# Designing a nanobody against Sle1_080

The target is the Streptomyces protein Sle1_080, or possibly one domain of it: MAGAPAEARREELCAWLTANNIRPKDVPLDADLYLAPHPDGTVHIHYEAFHLTADGHRHLDERGEKAAIERRSTPLLVDPPDWWEPYRKPTRQQLLDVIGKIRALHKPQPDGSGFPDSNHCGTCSQDGGDGYQYLVPWPCPTIRIIENEVNP

The starting binder is a 122-residue nanobody: QVQLVESGGGLVQPGGSLRLSCAASGFIIGGYTMGWYRQAPGKQRELVARFDPRGRTEYADSVKGRFTISGDNAKNTVYLQMNSLKPEDTAVYYCNAEDSSLFARDDDDDYWGQGTQVTVSS

Predicted structure:
């Protein structure tokens, strides 16, 4: 399609950015722009923006080779247009790497009873303090999900 | 008031060099696509060189390897270094600034200088 549909969609994104208190003039035409969950449970807009001087001007980097551009984030206040894919899609390899890291955090440990198959998860099990222990039998719920649902 | 003022043009022999300057006022270069265009009599204005906010450059095929565009923060100035000049490089050279933000495309007021004459003649 010629530039008109892309132009109209760019204008719609600018209106959305404005609704989220982001000035489109501060956002490079080819900026990285996406939504991601924040550790506090909210969704944030992540974007590149021109760095501004104290007087509000864009400027070149110290080498004079390109614009000074920084990454910013702000809470999402208004949902994006329906046609825009707001979240980064992880690759299959990235998902596998994350699953592998989660699996590696959980290790079977003997519980000290001497019985076969009496392991507990060292990560999920807790010392409750004051002599209490909360042992989680191996395989823990996390490992069970990975083993049963990821590899059905 | 935004202004772009070109300088550094003149008469030079084939094989010579010139450096054009474009001094910007009313804004700070950086975050704009800066460019040099040229127009010979009876011809359309054509791109010579430009760079965008990511530092990506574009050159006309006829000038690649001979011309270099660059910027200088301290002087708020864009340069065109022209080497190995040929008679066909004879033209008026114009500096241009184009806003490269998401906002600018529909209401983009390109800024143009008044031009500086370059004449390559023996």
């Amino acid at each position: 399609m010629a530039g008109a549909p892309a132009e109209a969609r760019r204008e719609e994104l600018c209106a959305w950015l404005t609704a989220n208190n982001i000035r489109p003039k501060d956002v490079p035409l080819d900026a990285d722009l996406y939504l991601a969950p924040h550790p506090d449970g909210t969704v944030h807009i992540h974007y590149e923006a021109f760095h501004l001087t104290a007087d509000g001007h864009r400027h070149l980097d110290e080498r004079g080779e390109k614009a000074a551009i920084e990454r910013r984030s702000t809470p999402l206040l208004v949902d994006p247009p329906d046609w825009w894919e707001p979240y980064r899609k992880p690759t299959r390899q990235q998902l596998l790497d994350v699953i592998g890291k989660i699996r590696a955090l959980h290790k079977p440990q003997p519980d000290g009873s001497g019985f076969p198959d009496s392991n507990h998860c060292g990560t999920c099990s807790q010392d409750g303090g004051d002599g209490y222990q909360y042992l989680v039998p191996w395989p823990c719920p996390t490992i069970r999900i990975i083993e049963n649902e990821v590899n059905p | 008031q935004v202004q772009l003022v070109e300088s550094g043009g003149g008469l030079v022999q084939p094989g010579g060099s010139l450096r054009l300057s474009c001094a910007a006022s009313g804004f700070i270069i950086g975050g704009y696509t800066m460019g040099w265009y040229r127009q010979a009599p009876g011809k359309q204005r054509e791109l010579v060189a430009r760079f965008d906010p990511r530092g990506r450059t574009e050159y006309a095929d006829s000038v690649k390897g001979r011309f270099t565009i660059s910027g200088d923060n301290a002087k708020n100035t864009v340069y065109l270094q022209m080497n190995s000049l040929k008679p066909e490089d004879t033209a008026v050279y114009y500096c241009n600034a184009e806003d490269s933000s998401l906002f600018a495309r529909d209401d983009d007021d390109d800024y143009w200088g008044q031009g500086t004459q370059v004449t390559v003649s023996s």

The site is mostly loops. The binder's CDR1 loop lies against target Arg58, His59 and Leu60, while CDR2 meets target Asp30, Phe50 and Ala67. CDR3 follows the target's Pro24 to Leu29 stretch and reaches its Arg10, on a helix.

Residues belong to the binder unless marked as the target's, and numbering is sequential along each chain, with no antibody scheme. All structures and binding effects here are computed, and none has been tested in the lab. Each trial alters the current lead, initially the starting design.

1. Do p.Pro53Phe and p.Arg54Glu make the modelled binder stickier to the target? No, far less sticky, and both are dropped. In CDR2, Pro53 rests on target Phe50 and shares a backbone hydrogen bond with target Ala67, while Arg54 forms salt bridges with target Asp30 and Glu48. The variant cannot be placed reliably. Glutamate may repel those acids, though replacing the rigid proline could also matter.

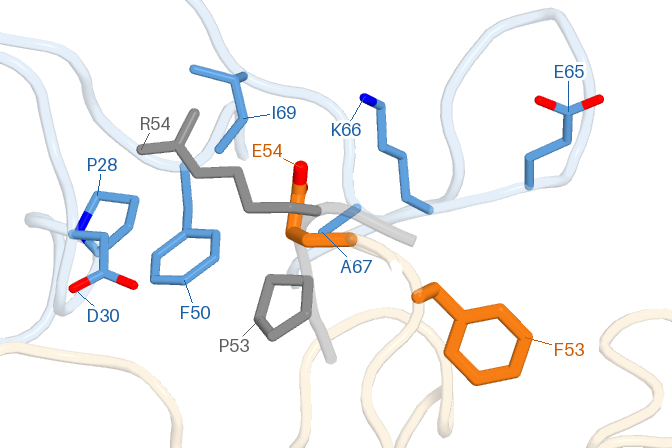
The p.Pro53Phe and p.Arg54Glu changes, with old side chains gray, new ones orange and target residues, including Asp30, Phe50 and Ala67, blue. Only one of the repeated predictions is pictured each time, with dashes for its possible hydrogen bonds; the text goes by what most predictions agree on, which may be fewer bonds.

2. What is the expected affinity change for p.Ile29Gln with p.Tyr32Glu? None to speak of, so the current lead stays. In CDR1, Ile29 leans on target Leu60 and Tyr32 on target Arg58, whereas their polar replacements only graze the surface. This suggests that neither original contact is essential.

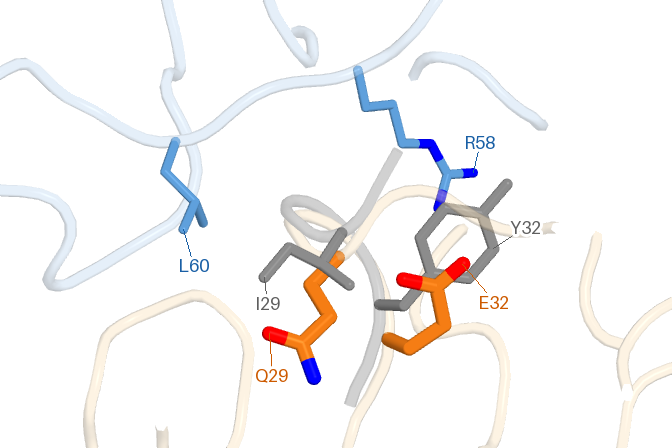
The p.Ile29Gln and p.Tyr32Glu changes beside target Arg58 and Leu60.

3. Would a variant with p.Gly31Phe and p.Phe51Tyr be preferred over the current lead? No, the lead is predicted to bind far better and remains. Gly31 in CDR1 hydrogen-bonds through its backbone to target Arg58, and Phe51 in CDR2 brushes target Leu60. The variant has no dependable bound structure. A ring at 31 may crowd this close approach, but the two changes cannot be separated.

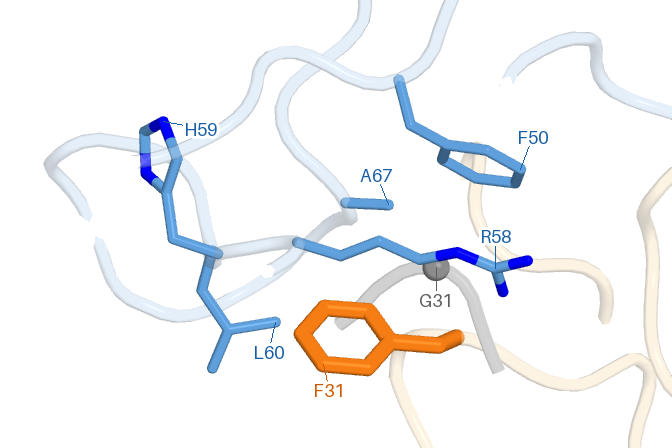
The p.Gly31Phe change with target Phe50, Arg58 and Leu60.

4. Do p.Gly31Ser and p.Ser100Ala damage the interface? No, they benefit predicted binding, and both join the current lead. Ser31 keeps the backbone bond to target Arg58 and now also nestles against that residue. In CDR3, Ala100 preserves serine's backbone pairing with target Leu29, so the hydroxyl seems dispensable. Framework Asn73 gains a hydrogen bond to target Gly64, while Ile29 and Tyr32 lose their packing. Either change could be responsible.

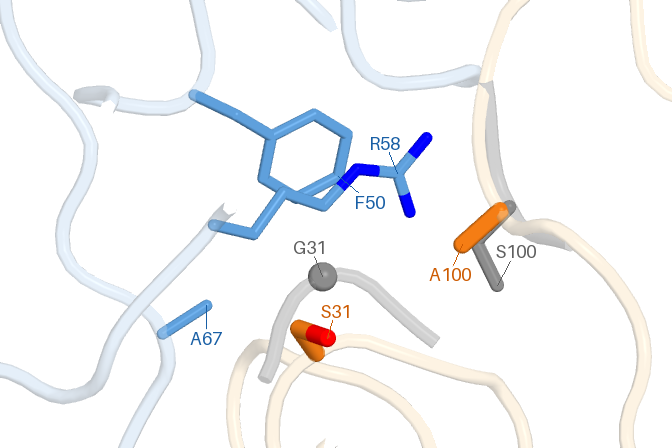
The p.Gly31Ser and p.Ser100Ala changes with target Phe50, Arg58 and Ala67.

5. In which direction do p.Ser101Gln and p.Asp107Thr push predicted binding? Steeply downward, so neither CDR3 change is kept. Gln101 retains serine's contact with target Lys25 and adds a hydrogen bond to its backbone. Position 107 has no lasting contact either way. Elsewhere, Arg54 loses its salt bridge to target Asp30 and Leu102 its backbone bond to target Arg10, which may outweigh the gain.

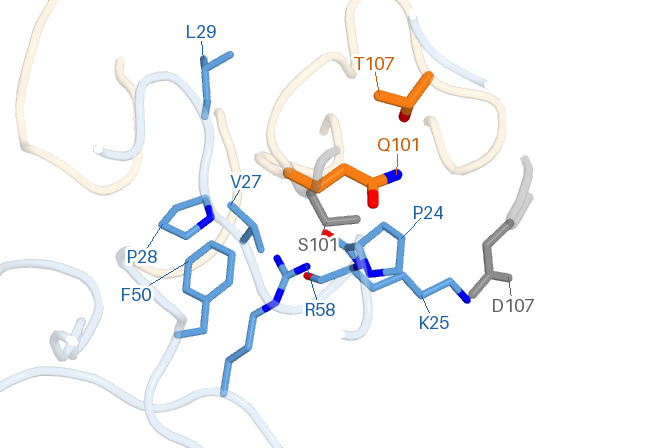
The p.Ser101Gln and p.Asp107Thr changes with target Pro24, Lys25 and Val27.

6. Do p.Gly30Val and p.Ser31Asp make the modelled binder stickier? No, much less sticky, and the current lead stands. Gly30 skims target Leu60 and Ala67, and Ser31 sits against target Arg58. Aspartate might seem a natural partner for arginine, yet no convincing complex emerges. Branched valine may distort CDR1, or burying a charge may cost too much.

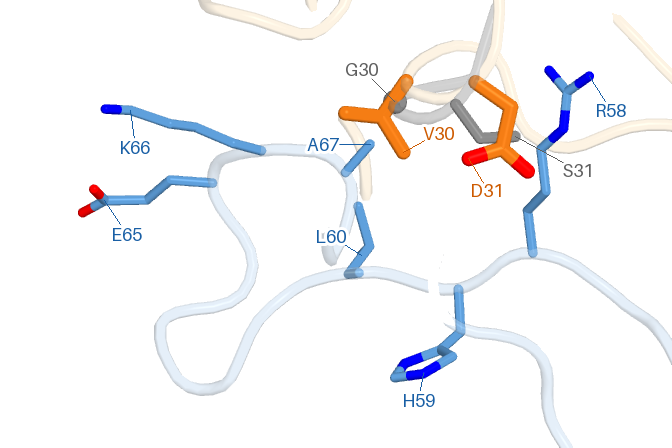
The p.Gly30Val and p.Ser31Asp changes near target Arg58, Leu60 and Ala67.

7. What is the expected affinity change for p.Ser101Met? A large decrease, so serine stays. Methionine keeps the contact with target Lys25 and also reaches target Pro24, which Phe103 stops packing against. As with glutamine, Arg54 loses its bridge to target Asp30 and Leu102 its bond to target Arg10. This single change suggests that a long side chain at 101 unsettles the wider interface.

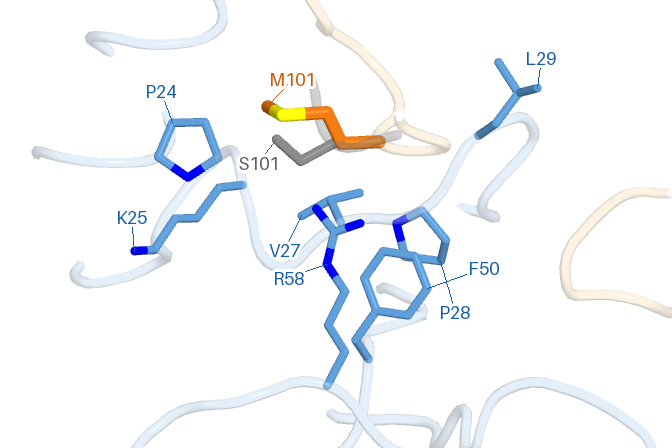
The p.Ser101Met change beside target Pro24 and Lys25.

8. Would p.Leu102Ile be preferred for engaging the target? No, neither version is predicted to bind better, and leucine remains. Both hydrogen-bond through their backbones to target Arg10 and Val27, and both lie against the valine. Isoleucine trades target Leu29 for target Cys14, Leu17 and Pro24. This hydrophobic patch apparently accepts either shape.

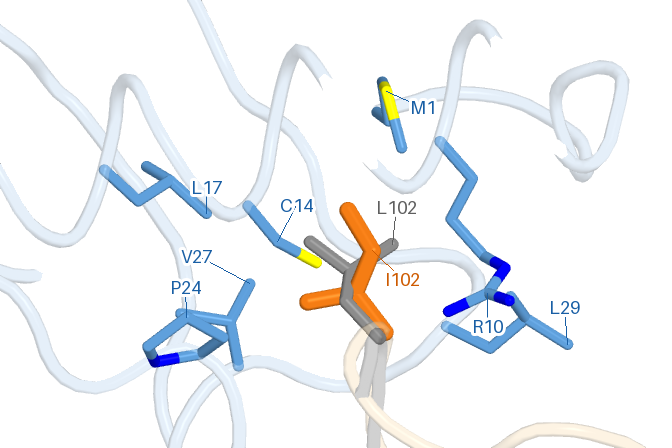
The p.Leu102Ile change among target Cys14, Leu17, Pro24, Val27 and Leu29.

9. Does p.Phe103Gly harm the interface? No, computed binding improves, and glycine enters the current lead. Phenylalanine rests on target Pro24, whereas glycine makes a backbone-to-backbone hydrogen bond with it. Shedding the ring probably lets CDR3 settle closer. Ser31 also gains contact with target Phe50 and another hydrogen bond to target Arg58, although Pro53 lets go of target Phe50 and Ala67.

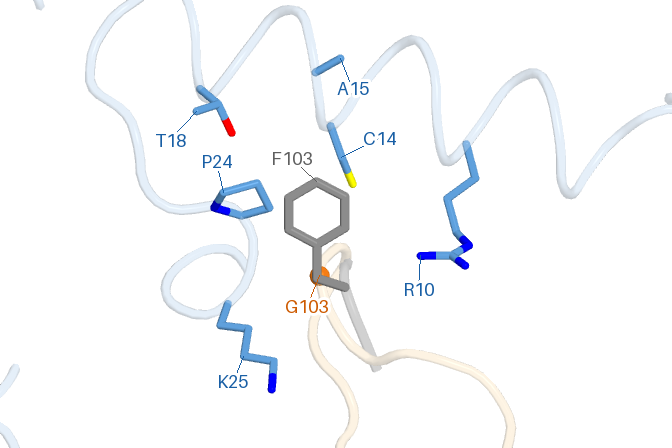
The p.Phe103Gly change near target Cys14, Pro24 and Lys25.

10. Which way do p.Gly30Ala and p.Asp110Thr move predicted binding? Upward, and both are carried forward. Gly30 only grazes target Ala67, while alanine fits against target Lys66 and Ala67, plausibly filling a small gap with its methyl group. Position 110 in CDR3 has no persistent contact before or after. The contacts point toward alanine, but removing a negative charge could contribute.

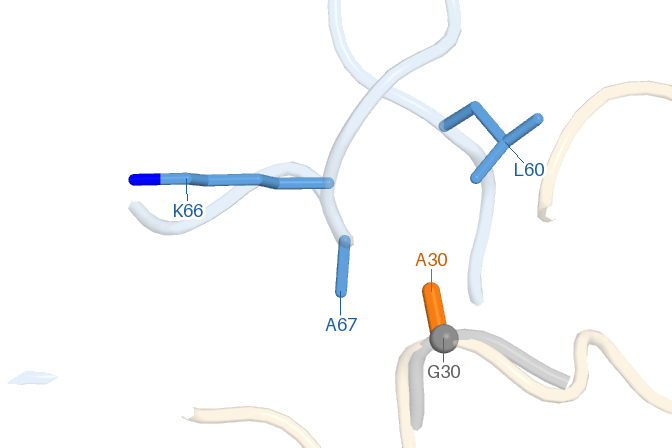
The p.Gly30Ala change with target Leu60, Lys66 and Ala67.

11. Do p.Leu102Val and p.Gly103Leu make the modelled binder stickier? No, less sticky, so both are discarded. Val102 keeps the backbone pairing with target Val27 but lacks leucine's bond to target Arg10. Leu103 presses on target Pro24 and Lys25, giving up glycine's hydrogen bond to the proline. The new packing seems a poor trade for those bonds.

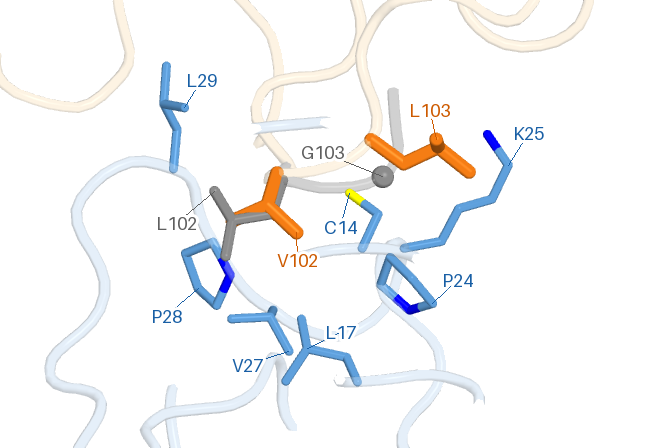
The p.Leu102Val and p.Gly103Leu changes with target Pro24, Lys25 and Val27.

12. What affinity change is expected from p.Tyr32Leu with p.Gly103Leu? A large decrease, leaving the current lead in place. Leu32 loses tyrosine's faint contact with target Arg58. Leu103 merely brushes the target and again forfeits the bond to target Pro24, while Ala104 loses its backbone bond to target Arg10. Bulk at 103 looks unwelcome, though leucine is not tested alone.

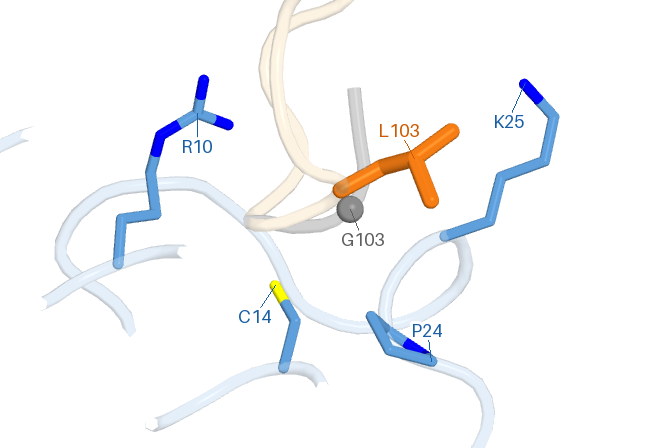
The p.Gly103Leu change near target Arg10, Cys14, Pro24 and Lys25.

13. Would a variant with p.Arg56Leu and p.Ser101Glu be preferred? No, the current lead is expected to bind better and stays. In CDR2, Leu56 loses arginine's salt bridge to target Asp30 and finds no stable partner. Glu101 adds a salt bridge to the existing contact with target Lys25, but the backbone bonds from Ser31 to target Arg58 and Gly103 to target Pro24 disappear. The new charge pair apparently cannot cover these losses.

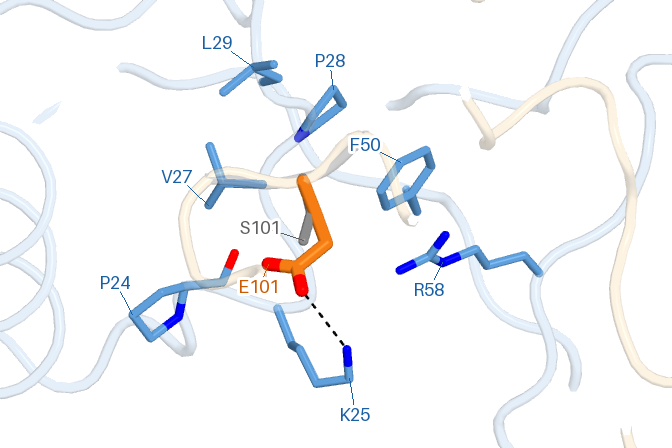
The p.Ser101Glu change with target Pro24, Lys25 and Arg58.

14. Does p.Asp99Trp damage the interface? Yes, predicted binding suffers greatly, so aspartate is retained. Asp99 in CDR3 forms a salt bridge with target Arg58. Tryptophan lies against that arginine but cannot balance its charge. Ser31 also loses a hydrogen bond to the same arginine, suggesting that the bridge helps position it for CDR1.

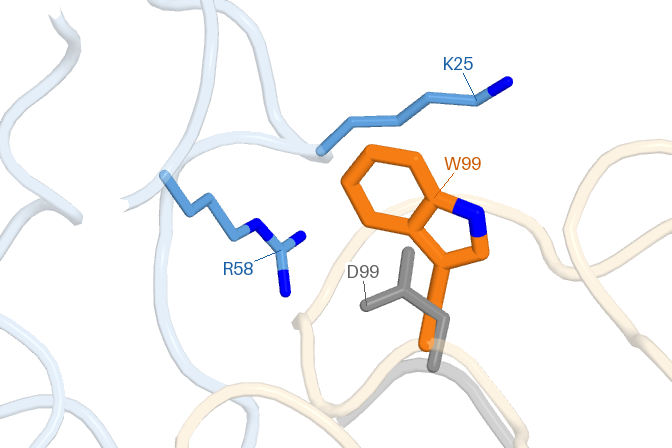
The p.Asp99Trp change beside target Lys25 and Arg58.

15. In which direction do p.Tyr32Val and p.Asp109Leu push computed binding? Downward, and neither is kept. Val32 loses the light touch on target Arg58. In CDR3, Leu109 replaces aspartate's salt bridge to target Lys25 with simple packing, and Arg56 loses its bridge to target Asp30. Lost charge pairing is a plausible cause, though valine may share the blame.

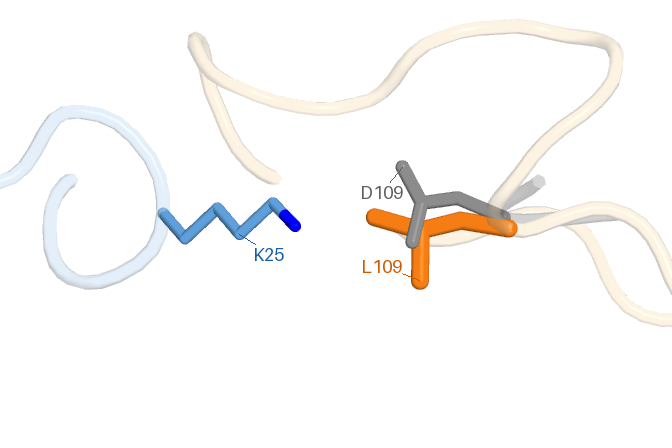
The p.Asp109Leu change beside target Lys25.

The best design comes from trial 10 and carries p.Gly30Ala, p.Gly31Ser, p.Ser100Ala, p.Phe103Gly and p.Asp110Thr. It is predicted to bind far better than the start, with a confidently modelled interface.

Its sequence is: QVQLVESGGGLVQPGGSLRLSCAASGFIIASYTMGWYRQAPGKQRELVARFDPRGRTEYADSVKGRFTISGDNAKNTVYLQMNSLKPEDTAVYYCNAEDASLGARDDDDTYWGQGTQVTVSS

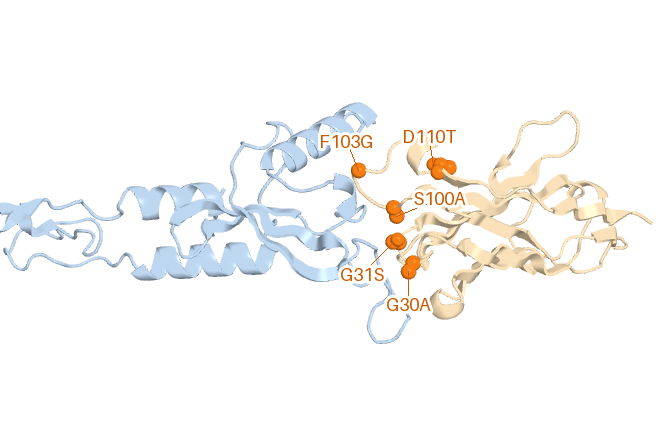
The whole final complex, with the target pale blue, the binder pale orange and side chains that differ from the start as orange spheres.

What does this target want? The predictions favor a CDR3 close enough to hydrogen-bond through its backbone: Ala100 to target Leu29, Leu102 to target Val27 and Arg10, Gly103 to target Pro24, and Ala104 to target Arg10. That fit goes with serine at 101, leucine or isoleucine at 102, and glycine at 103. In CDR1, alongside the hydrophobic Ile28, they favor small residues, with Ala30 against target Lys66 and Ala67, and Ser31 against target Phe50 and Arg58.

They also favor complementary charges: Asp99 for target Arg58, Asp109 for target Lys25, and Arg54 and Arg56 near target Asp30. Of these, only Asp99 is tested alone. The things to avoid are removing those charges, lengthening the side chain at 101 and adding bulk at 103. Paired changes also argue against large residues at 30 or 31, and against an acid at 31.